# Editing an antibody Fv against RNA polymerase subunit omega

The target is the omega subunit of DNA-directed RNA polymerase from Campylobacter lari.

Target sequence: MRVEQIAAKALKKLKDDRYKLALVVAKRAEELANGAEPLVNLDKNKYKYTDIALHEIAEDKIVLEGFVETSK

Starting Fv: VH: EVQLLESGGGLVQPGGSLRLTCATSGFTFSPYAMSWVRQAPGKGLEWVSSYGTSNEEIYYADSVKGRFTISRDNSKSTLSLHMNSLRAEDSALYFCAKSGYSIEVWKPRISWGQGTLVTVSS VL: DIQMTQSPSTLSASVGDRVTITCRASQSINRYLAWYQQKPGKAPKLLIYTASNLQSGVPSRFSGSGSGTEFTLTISSLQPDDFATYYCQHHSHNQWTFGQGTKVEIK

Folding the sequences together gives this model.
Amino acid sequence: MRVEQIAAKALKKLKDDRYKLALVVAKRAEELANGAEPLVNLDKNKYKYTDIALHEIAEDKIVLEGFVETSK
Amino acid sequence: EVQLLESGGGLVQPGGSLRLTCATSGFTFSPYAMSWVRQAPGKGLEWVSSYGTSNEEIYYADSVKGRFTISRDNSKSTLSLHMNSLRAEDSALYFCAKSGYSIEVWKPRISWGQGTLVTVSS
Amino acid sequence: DIQMTQSPSTLSASVGDRVTITCRASQSINRYLAWYQQKPGKAPKLLIYTASNLQSGVPSRFSGSGSGTEFTLTISSLQPDDFATYYCQHHSHNQWTFGQGTKVEIK
Repeated sequence: MRVEQIAAKALKKLKDDRYKLALVVAKRAEELANGAEPLVNLDKNKYKYTDIALHEIAEDKIVLEGFVETSK
Repeated sequence: EVQLLESGGGLVQPGGSLRLTCATSGFTFSPYAMSWVRQAPGKGLEWVSSYGTSNEEIYYADSVKGRFTISRDNSKSTLSLHMNSLRAEDSALYFCAKSGYSIEVWKPRISWGQGTLVTVSS
Repeated sequence: DIQMTQSPSTLSASVGDRVTITCRASQSINRYLAWYQQKPGKAPKLLIYTASNLQSGVPSRFSGSGSGTEFTLTISSLQPDDFATYYCQHHSHNQWTFGQGTKVEIK
């Protein structure tokens, strides 16, 4: 599945809220950069962290309940 | 407090049907992937079925495909498993589980129920 | 279609022993592997996620390692509460796979 198709699926999981998707992806990518391990079978050395985060959302790995405070 | 409570197990004859229900409370239900996992007496854990956050994310183990139907009702915070054409090998303790990873606290949020016993016997 | 194989199936040990359980995946799963503890009549309890991260409330004598296809769970000094069955677990696209389990018994 291409990155555009993964991004569309992840966006659909967030009810087409592009702003929330960008926040979740940015927060998760930062976590991966700080040493977190992927929740999908994608190698951090071969894939962009933002792409890994998109796959994680598309596979229902990320719980979005109570997601607030991303600007702190 | 997070709670998952399975019910609907019992004794049923081969070829029969049962409906299992997992009633949940203490968390927002809809953003979690939900699963059924079973364990026959003295045996290991066996995944049965999962329902993701949408009806496009429904999966079954090969051993139950075509016989079992998973469903969820987000308004009632419940997960169900409709089991048809039951066989002796379906006898097991059936657990409900929620799964997901919180990016707010960098931790998995995994919880299991206590299980409901299904016995398929003449 | 990923299979998980644990070894040993049963392990006898004494309090204070170092215990090592292994899990092999049929294909690379990178580091996305969990370890669970289960006692008779109870639901499984998550110990380790993503190969090496300790779940909250789990004693530090538990540790996990590995990547790709080979993973280990180590208990550095076995305690009475640790006699249980241990499962490795992976899931992809909401499809779960468990190892067959390793029972740790008192010697």

The site combines helical residues, including Lys13, Val24, Lys27 and Glu59, with two loop stretches, Glu37 to Asp43 and Asp60 to Glu69. Numbering is sequential along each chain and follows no antibody scheme. All structures and binding effects here are predicted, and none is measured. Each round edits the parent sequence, meaning the best design so far.

## CDR-L1 and CDR-H1

Round 1 makes light-chain p.Arg31Lys + p.Tyr32Gly. Arg31 forms a salt bridge with target Glu37, and Tyr32 rests against target Leu39 and Lys61. Predicted affinity decreases. Lys31 keeps the salt bridge, while Gly32 has no lasting contact. Lost nonpolar cover over Leu39 is a plausible cause, though the edits are not separated.

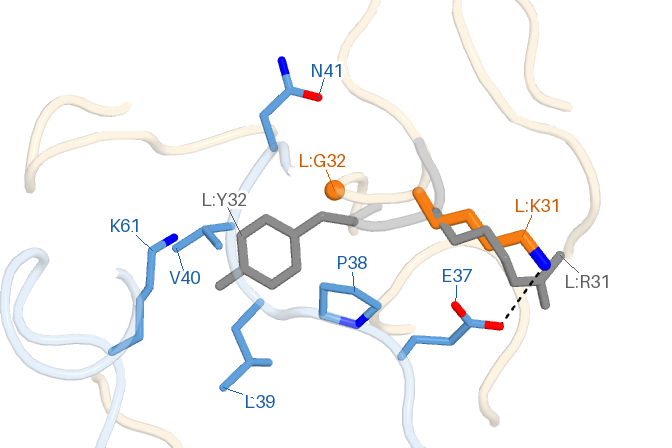
Light-chain p.Arg31Lys + p.Tyr32Gly near target Glu37, Leu39 and Lys61, with old side chains gray, new ones orange and target residues blue. In every panel, a dashed line is a polar contact in that particular model; a bond that most other predictions lack is treated as absent in the text.

Round 2 pairs heavy-chain p.Phe27Leu + light-chain p.Tyr32Arg. Phe27 only grazes target Glu65, and Tyr32 covers Leu39 and Lys61. Computed binding goes down sharply, and the complex cannot be placed reliably. An arginine beside Lys61 could be repelled, but the heavy-chain edit may also contribute.

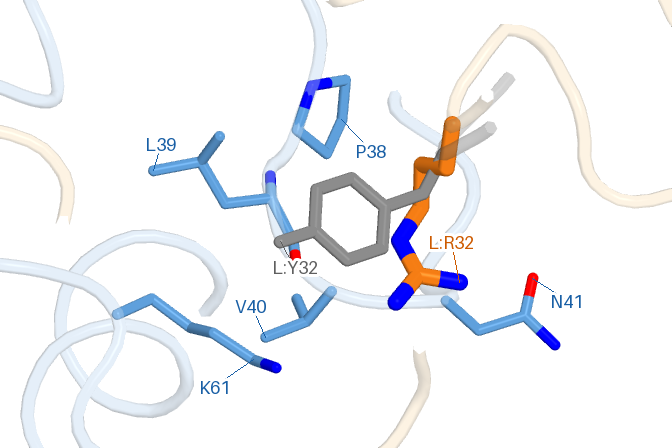
Light-chain p.Tyr32Arg near target Leu39, Val40 and Lys61.

Round 3 tests light-chain p.Arg31Asn alone, at the residue paired with target Glu37. Predicted affinity falls steeply, with no dependable binding arrangement. Asparagine is shorter and neutral, which suggests that charge, reach or both matter here.

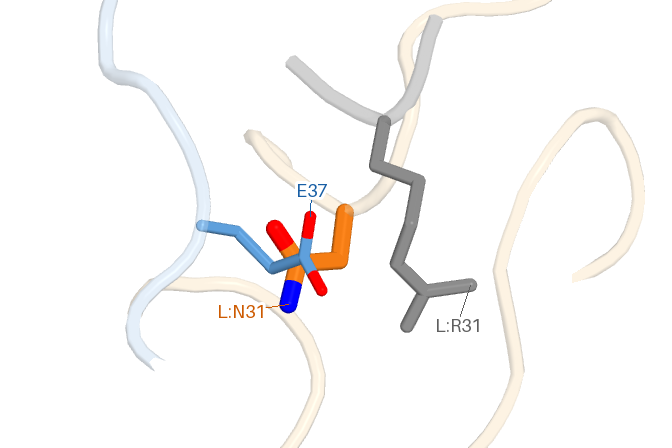
Light-chain p.Arg31Asn beside target Glu37.

In round 4, light-chain p.Arg31Tyr replaces the same salt-bridging arginine with an aromatic residue. The edit is computed to be strongly unfavorable, and the pose is uncertain. Tyrosine offers length and a hydroxyl group, but these apparently cannot replace a positive charge.

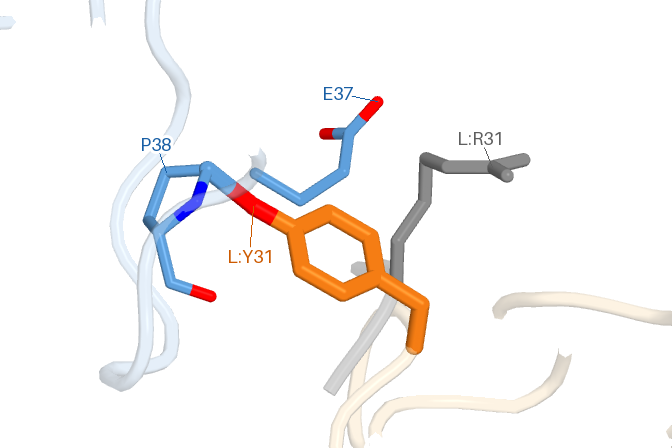
Light-chain p.Arg31Tyr beside target Glu37 and Pro38.

Round 5 tries light-chain p.Arg31Leu, again at the partner of target Glu37. Predicted affinity decreases greatly, and no trustworthy pose emerges. Leucine can mimic arginine's hydrocarbon stem but not its charged tip, so the three single substitutions all point to the salt bridge.

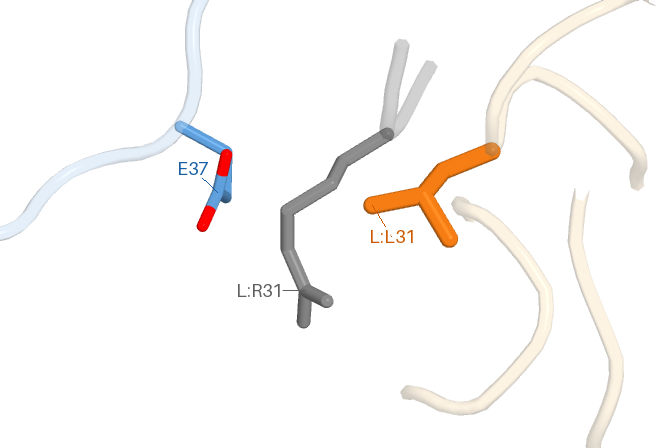
Light-chain p.Arg31Leu beside target Glu37.

Round 6 combines heavy-chain p.Tyr32Asp + light-chain p.Arg31Ser. This tyrosine lies against target Val63 and Glu65 and hydrogen-bonds to the latter, while the arginine pairs with Glu37. Computed binding goes far down, leaving the pose unresolved. Losing Arg31 could be enough, and an aspartate near Glu65 may add repulsion.

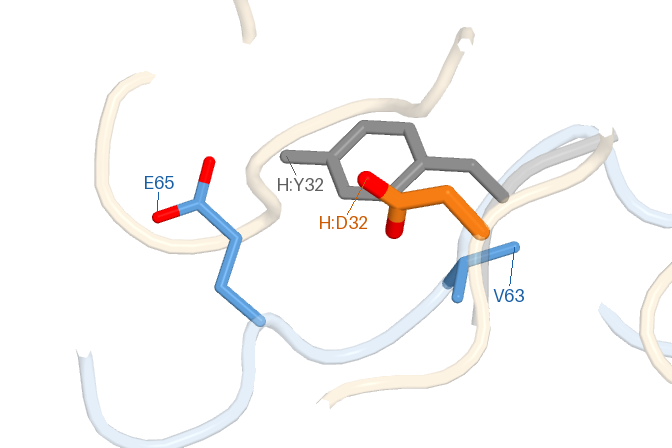
Heavy-chain p.Tyr32Asp near target Val63 and Glu65.

## CDR-H2, CDR-H3 and the light-chain loops

Round 7 introduces heavy-chain p.Ser54Asp + light-chain p.His90Gln. Ser54 brushes target Lys13, and His90 has only marginal contact with target Asn41. The pair is computed to be highly unfavorable and yields no reliable pose. Such faint contacts do not explain the result.

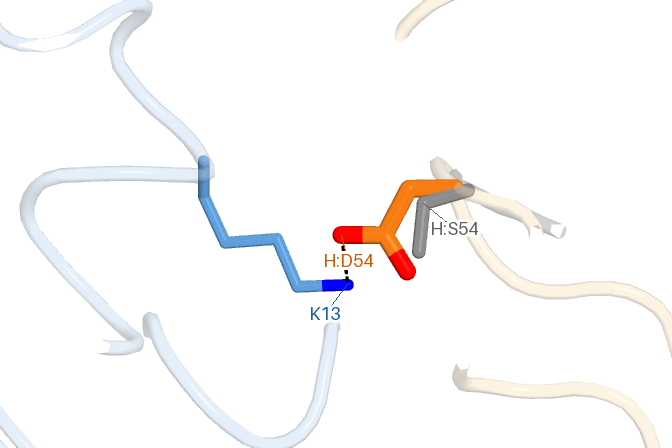
Heavy-chain p.Ser54Asp near target Lys13.

Round 8 makes heavy-chain p.Ile103Phe + light-chain p.Asn94Tyr. Ile103 sits among target Val24, Lys27, Arg28 and Ile62, and Asn94 hydrogen-bonds to target Asp60. Predicted affinity rises, and both edits enter the parent sequence. Phe103 contacts Val24, Lys27, Ile62 and Leu64 and forms a backbone hydrogen bond with Val63. Tyr94 keeps the Asp60 bond, adds one to the Ala58 backbone and lies across Glu59 and Asp60. Both rings probably bury more surface, though their shares are not resolved here.

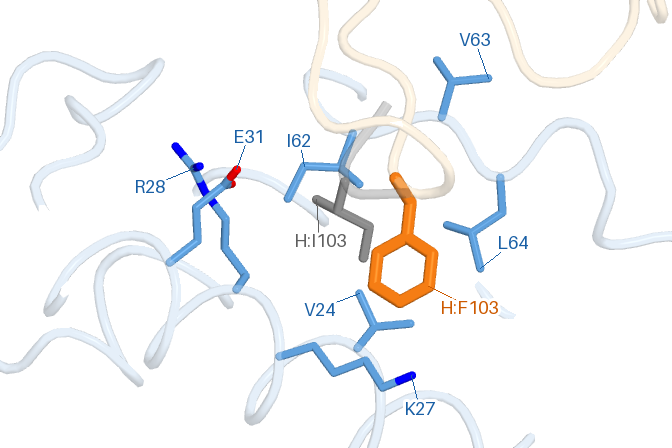
Heavy-chain p.Ile103Phe among target Val24, Lys27, Ile62 and Leu64.

Round 9 brings heavy-chain p.Trp106Tyr + light-chain p.Thr50Arg. Trp106 leans on target Lys27, Arg28 and Glu31, and Thr50 touches target Glu37. Predicted affinity falls by a wide margin. Tyr106 contacts Arg28, Glu31 and Ile62 but not Lys27. Arg50 gains a salt bridge with Glu37 and touches Leu39, while light-chain Arg31 loses its packing against Glu37 and light-chain Tyr32 its bond to the Leu39 backbone. The added arginine may crowd its neighbors, or the smaller ring may cover the helix less well.

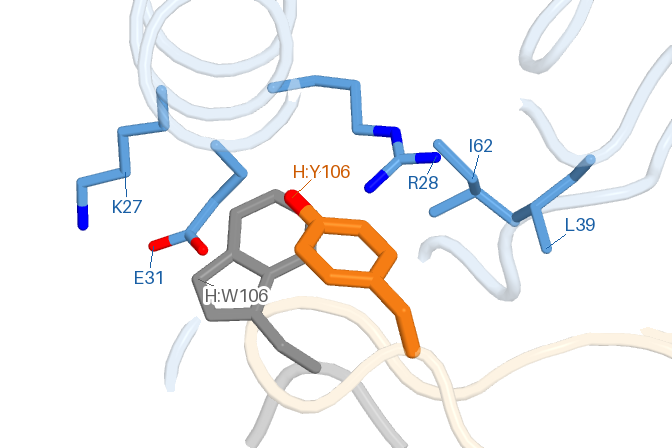
Heavy-chain p.Trp106Tyr near target Lys27, Arg28, Glu31 and Ile62.

Round 10 tests heavy-chain p.Tyr101Arg. Tyr101 rests on target Leu39, and its backbone hydrogen-bonds to the backbones of Lys61 and Val63. Computed binding goes down drastically, with no credible pose. Arginine could in principle make the same backbone bonds, so the likely problem is exchanging a ring for a positive charge near Leu39 and Lys61.

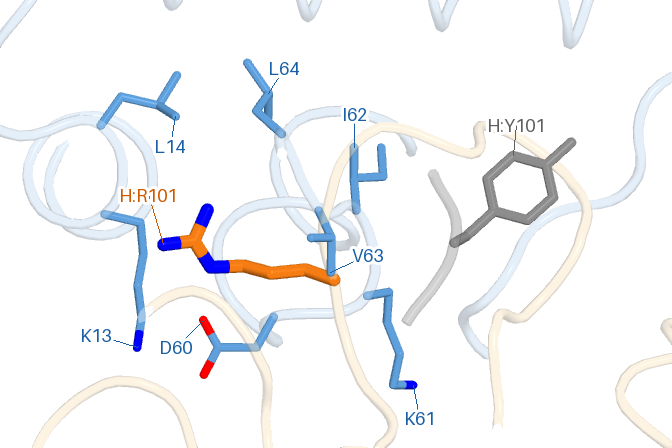
Heavy-chain p.Tyr101Arg, laid onto the earlier design's pose, near target Lys61, Ile62 and Val63.

Round 11 joins heavy-chain p.Pro31Asn + light-chain p.Asn30Lys. Pro31 touches target Val63, and Asn30 touches target Asp43 in this parent sequence. Predicted affinity decreases severely. Asn31 hydrogen-bonds to the Leu64 backbone and Lys30 to Asn41, but light-chain Arg31 loses its Glu37 salt bridge and heavy-chain Glu104 comes close to the like-charged Glu65. These changes probably outweigh the new bonds, and neither edit can be singled out.

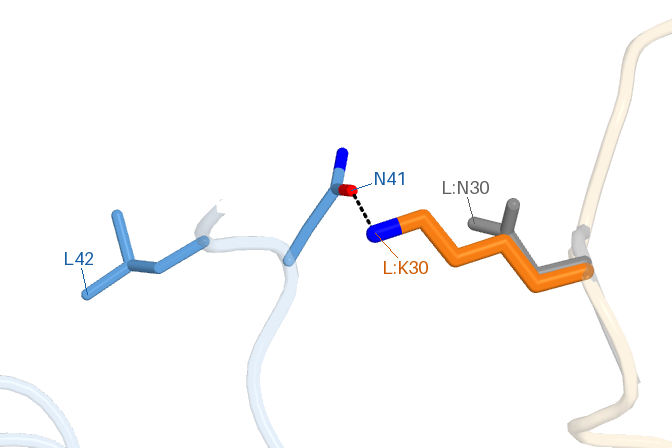
Light-chain p.Asn30Lys near target Asn41 and Leu42, with the old binder laid onto the new pose.

## CDR-L3 and CDR-H3

Round 12 makes light-chain p.Tyr94Thr, at the ring that spans target Ala58, Glu59 and Asp60. Computed binding goes down. Thr94 holds no steady contact, probably because it lacks the reach. This supports a contribution from Tyr94 itself, which stays in the parent sequence.

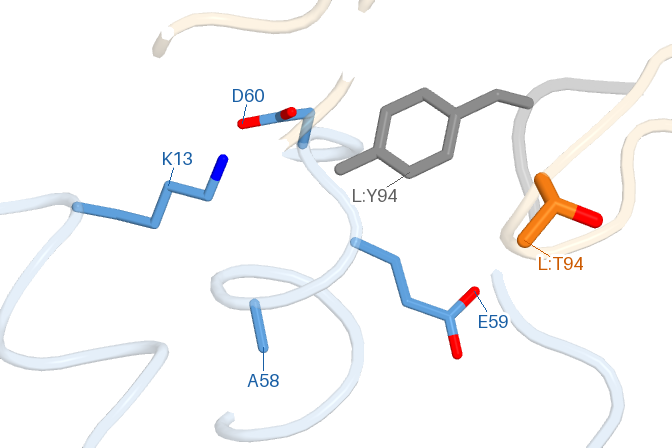
Light-chain p.Tyr94Thr near target Ala58, Glu59 and Asp60.

Round 13 combines heavy-chain p.Glu104Asp + light-chain p.His91Asp. Glu104 touches target Leu64 and hydrogen-bonds to the backbones of Glu65 and Gly66, while His91 lies against target Lys61. Predicted affinity increases, and both edits are carried forward. Asp91 forms a salt bridge with Lys61, and Asp104 has no persistent contact in this model. The new charge pair is an attractive explanation, although drawing an acid back from Glu65 could also help.

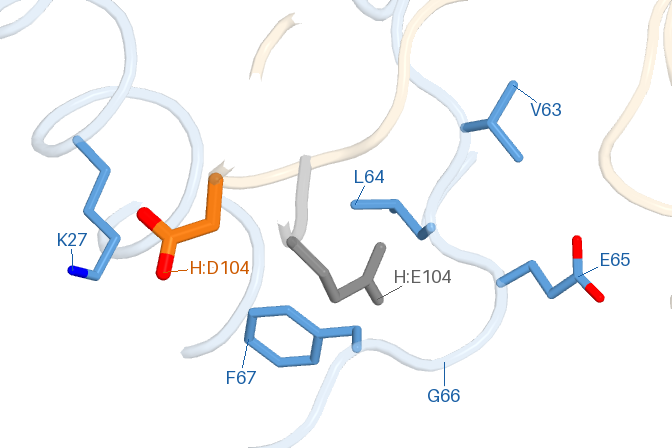
Heavy-chain p.Glu104Asp near target Lys27, Leu64, Glu65 and Gly66.

## The loops facing target Leu39, Glu59 and Val63

Round 14 tries heavy-chain p.Ser102Tyr + light-chain p.Tyr32Pro. Ser102 skims target Val63. Tyr32 now contacts target Leu39, Val40 and Lys61, hydrogen-bonding to Lys61 and the Leu39 backbone. The combination is computed to be very unfavorable. Tyr102 lies against Glu65 and Gly66 and bonds to the Glu65 backbone, while Pro32 touches only Asn41. Uncovering Leu39 and Val40 may be costly, and either the proline or the bulkier Tyr102 could distort its loop.

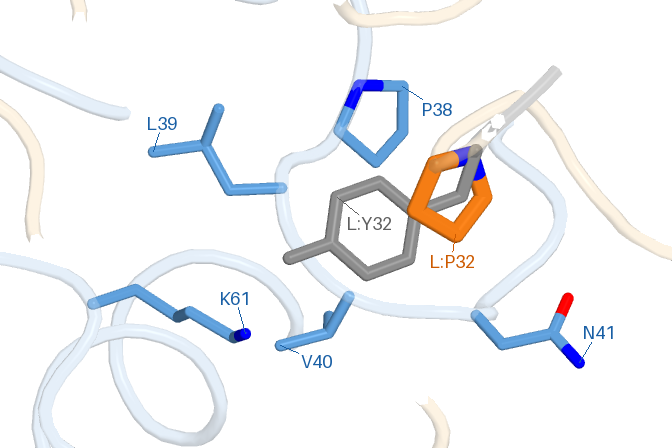
Light-chain p.Tyr32Pro near target Leu39, Val40, Asn41 and Lys61.

Round 15 tests light-chain p.Tyr32Val alone, at the same tyrosine beside target Leu39, Val40 and Lys61. Computed binding goes up, and Val32 joins the parent sequence. Valine keeps the Leu39 and Val40 contacts but gives up Lys61 and the hydrogen bonds. Heavy-chain Thr28 and Phe103 also lose backbone bonds, so the contacts do not fully explain the gain. Compact nonpolar packing may be what this position needs, with Lys61 already paired to light-chain Asp91. The Gly, Arg and Pro variants show no such Leu39 contact, though each came with a second edit.

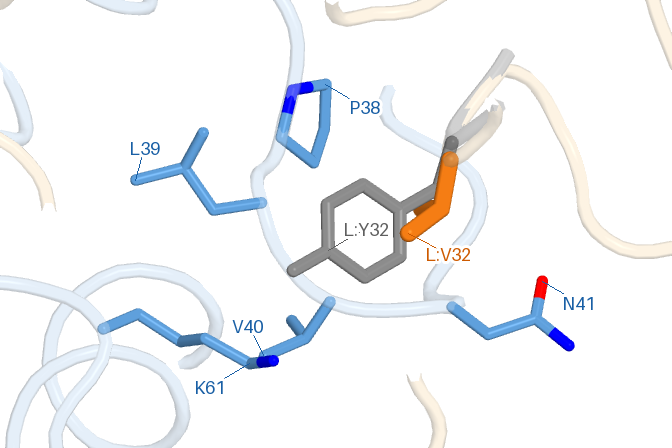
Light-chain p.Tyr32Val near target Leu39, Val40 and Lys61.

Round 16 pairs heavy-chain p.Glu56Tyr + light-chain p.His93Arg. Glu56 forms a salt bridge with target Lys12, and His93 touches and hydrogen-bonds to target Glu59. Predicted affinity is essentially unchanged, so the parent sequence stands. Tyr56 makes no stable contact, and Arg93 lies against Glu59 without forming a salt bridge. New hydrogen bonds from heavy-chain Thr28 and Tyr32 to Glu65, and from Ser54 to Lys13, may offset the losses.

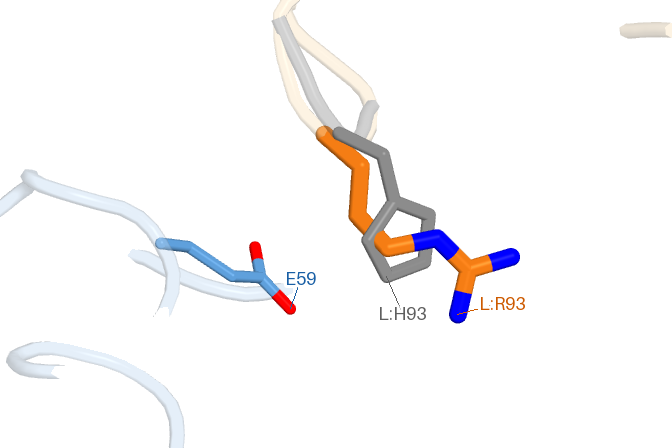
Light-chain p.His93Arg beside target Glu59.

## The whole interface

The best design is the round 15 sequence, carrying heavy-chain p.Ile103Phe + p.Glu104Asp and light-chain p.Tyr32Val + p.His91Asp + p.Asn94Tyr. Its predicted affinity is far above that of the starting Fv, and its interface is modelled with confidence. In this model, heavy-chain Asp104 forms a salt bridge with target Lys27.

Final Fv: VH: EVQLLESGGGLVQPGGSLRLTCATSGFTFSPYAMSWVRQAPGKGLEWVSSYGTSNEEIYYADSVKGRFTISRDNSKSTLSLHMNSLRAEDSALYFCAKSGYSFDVWKPRISWGQGTLVTVSS VL: DIQMTQSPSTLSASVGDRVTITCRASQSINRVLAWYQQKPGKAPKLLIYTASNLQSGVPSRFSGSGSGTEFTLTISSLQPDDFATYYCQHDSHYQWTFGQGTKVEIK

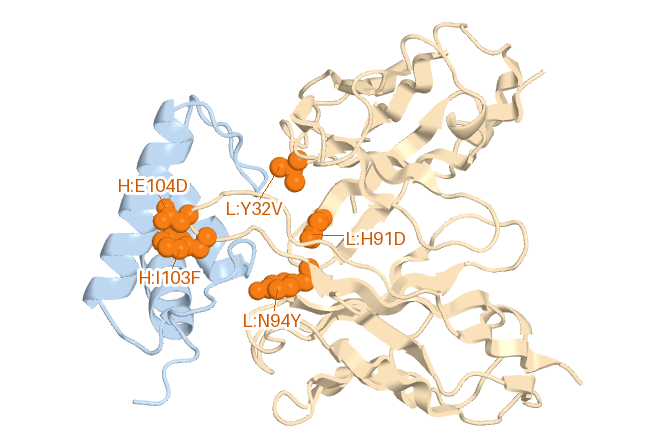
The whole final complex, with the target pale blue, the binder pale orange and side chains that differ from the start as orange spheres.

The predictions favor an aromatic heavy-chain CDR-H3. Tyr101 covers target Leu39 and pairs its backbone with Lys61 and Val63, Phe103 sits among Val24, Lys27, Ile62 and Phe67, and Trp106 lies along Lys27, Arg28 and Glu31. On the light chain, they favor a compact hydrophobic residue at position 32 against Leu39 and Val40, and a tyrosine at 94 that reaches Ala58 to Asp60.

Complementary charges surround these contacts. The clearest case is light-chain Arg31 opposite target Glu37. Light-chain Asp91 opposite Lys61 and heavy-chain Asp104 opposite Lys27 are supported only as a pair. Heavy-chain Glu57 bridges Lys9 and Lys13, but its importance is untested.

The predictions argue against neutral residues at light-chain 31, arginine at heavy-chain 101 and shortening light-chain Tyr94 to threonine. They also caution against edits that uncover Leu39 or gain a polar contact while disturbing the Arg31 pairing with Glu37.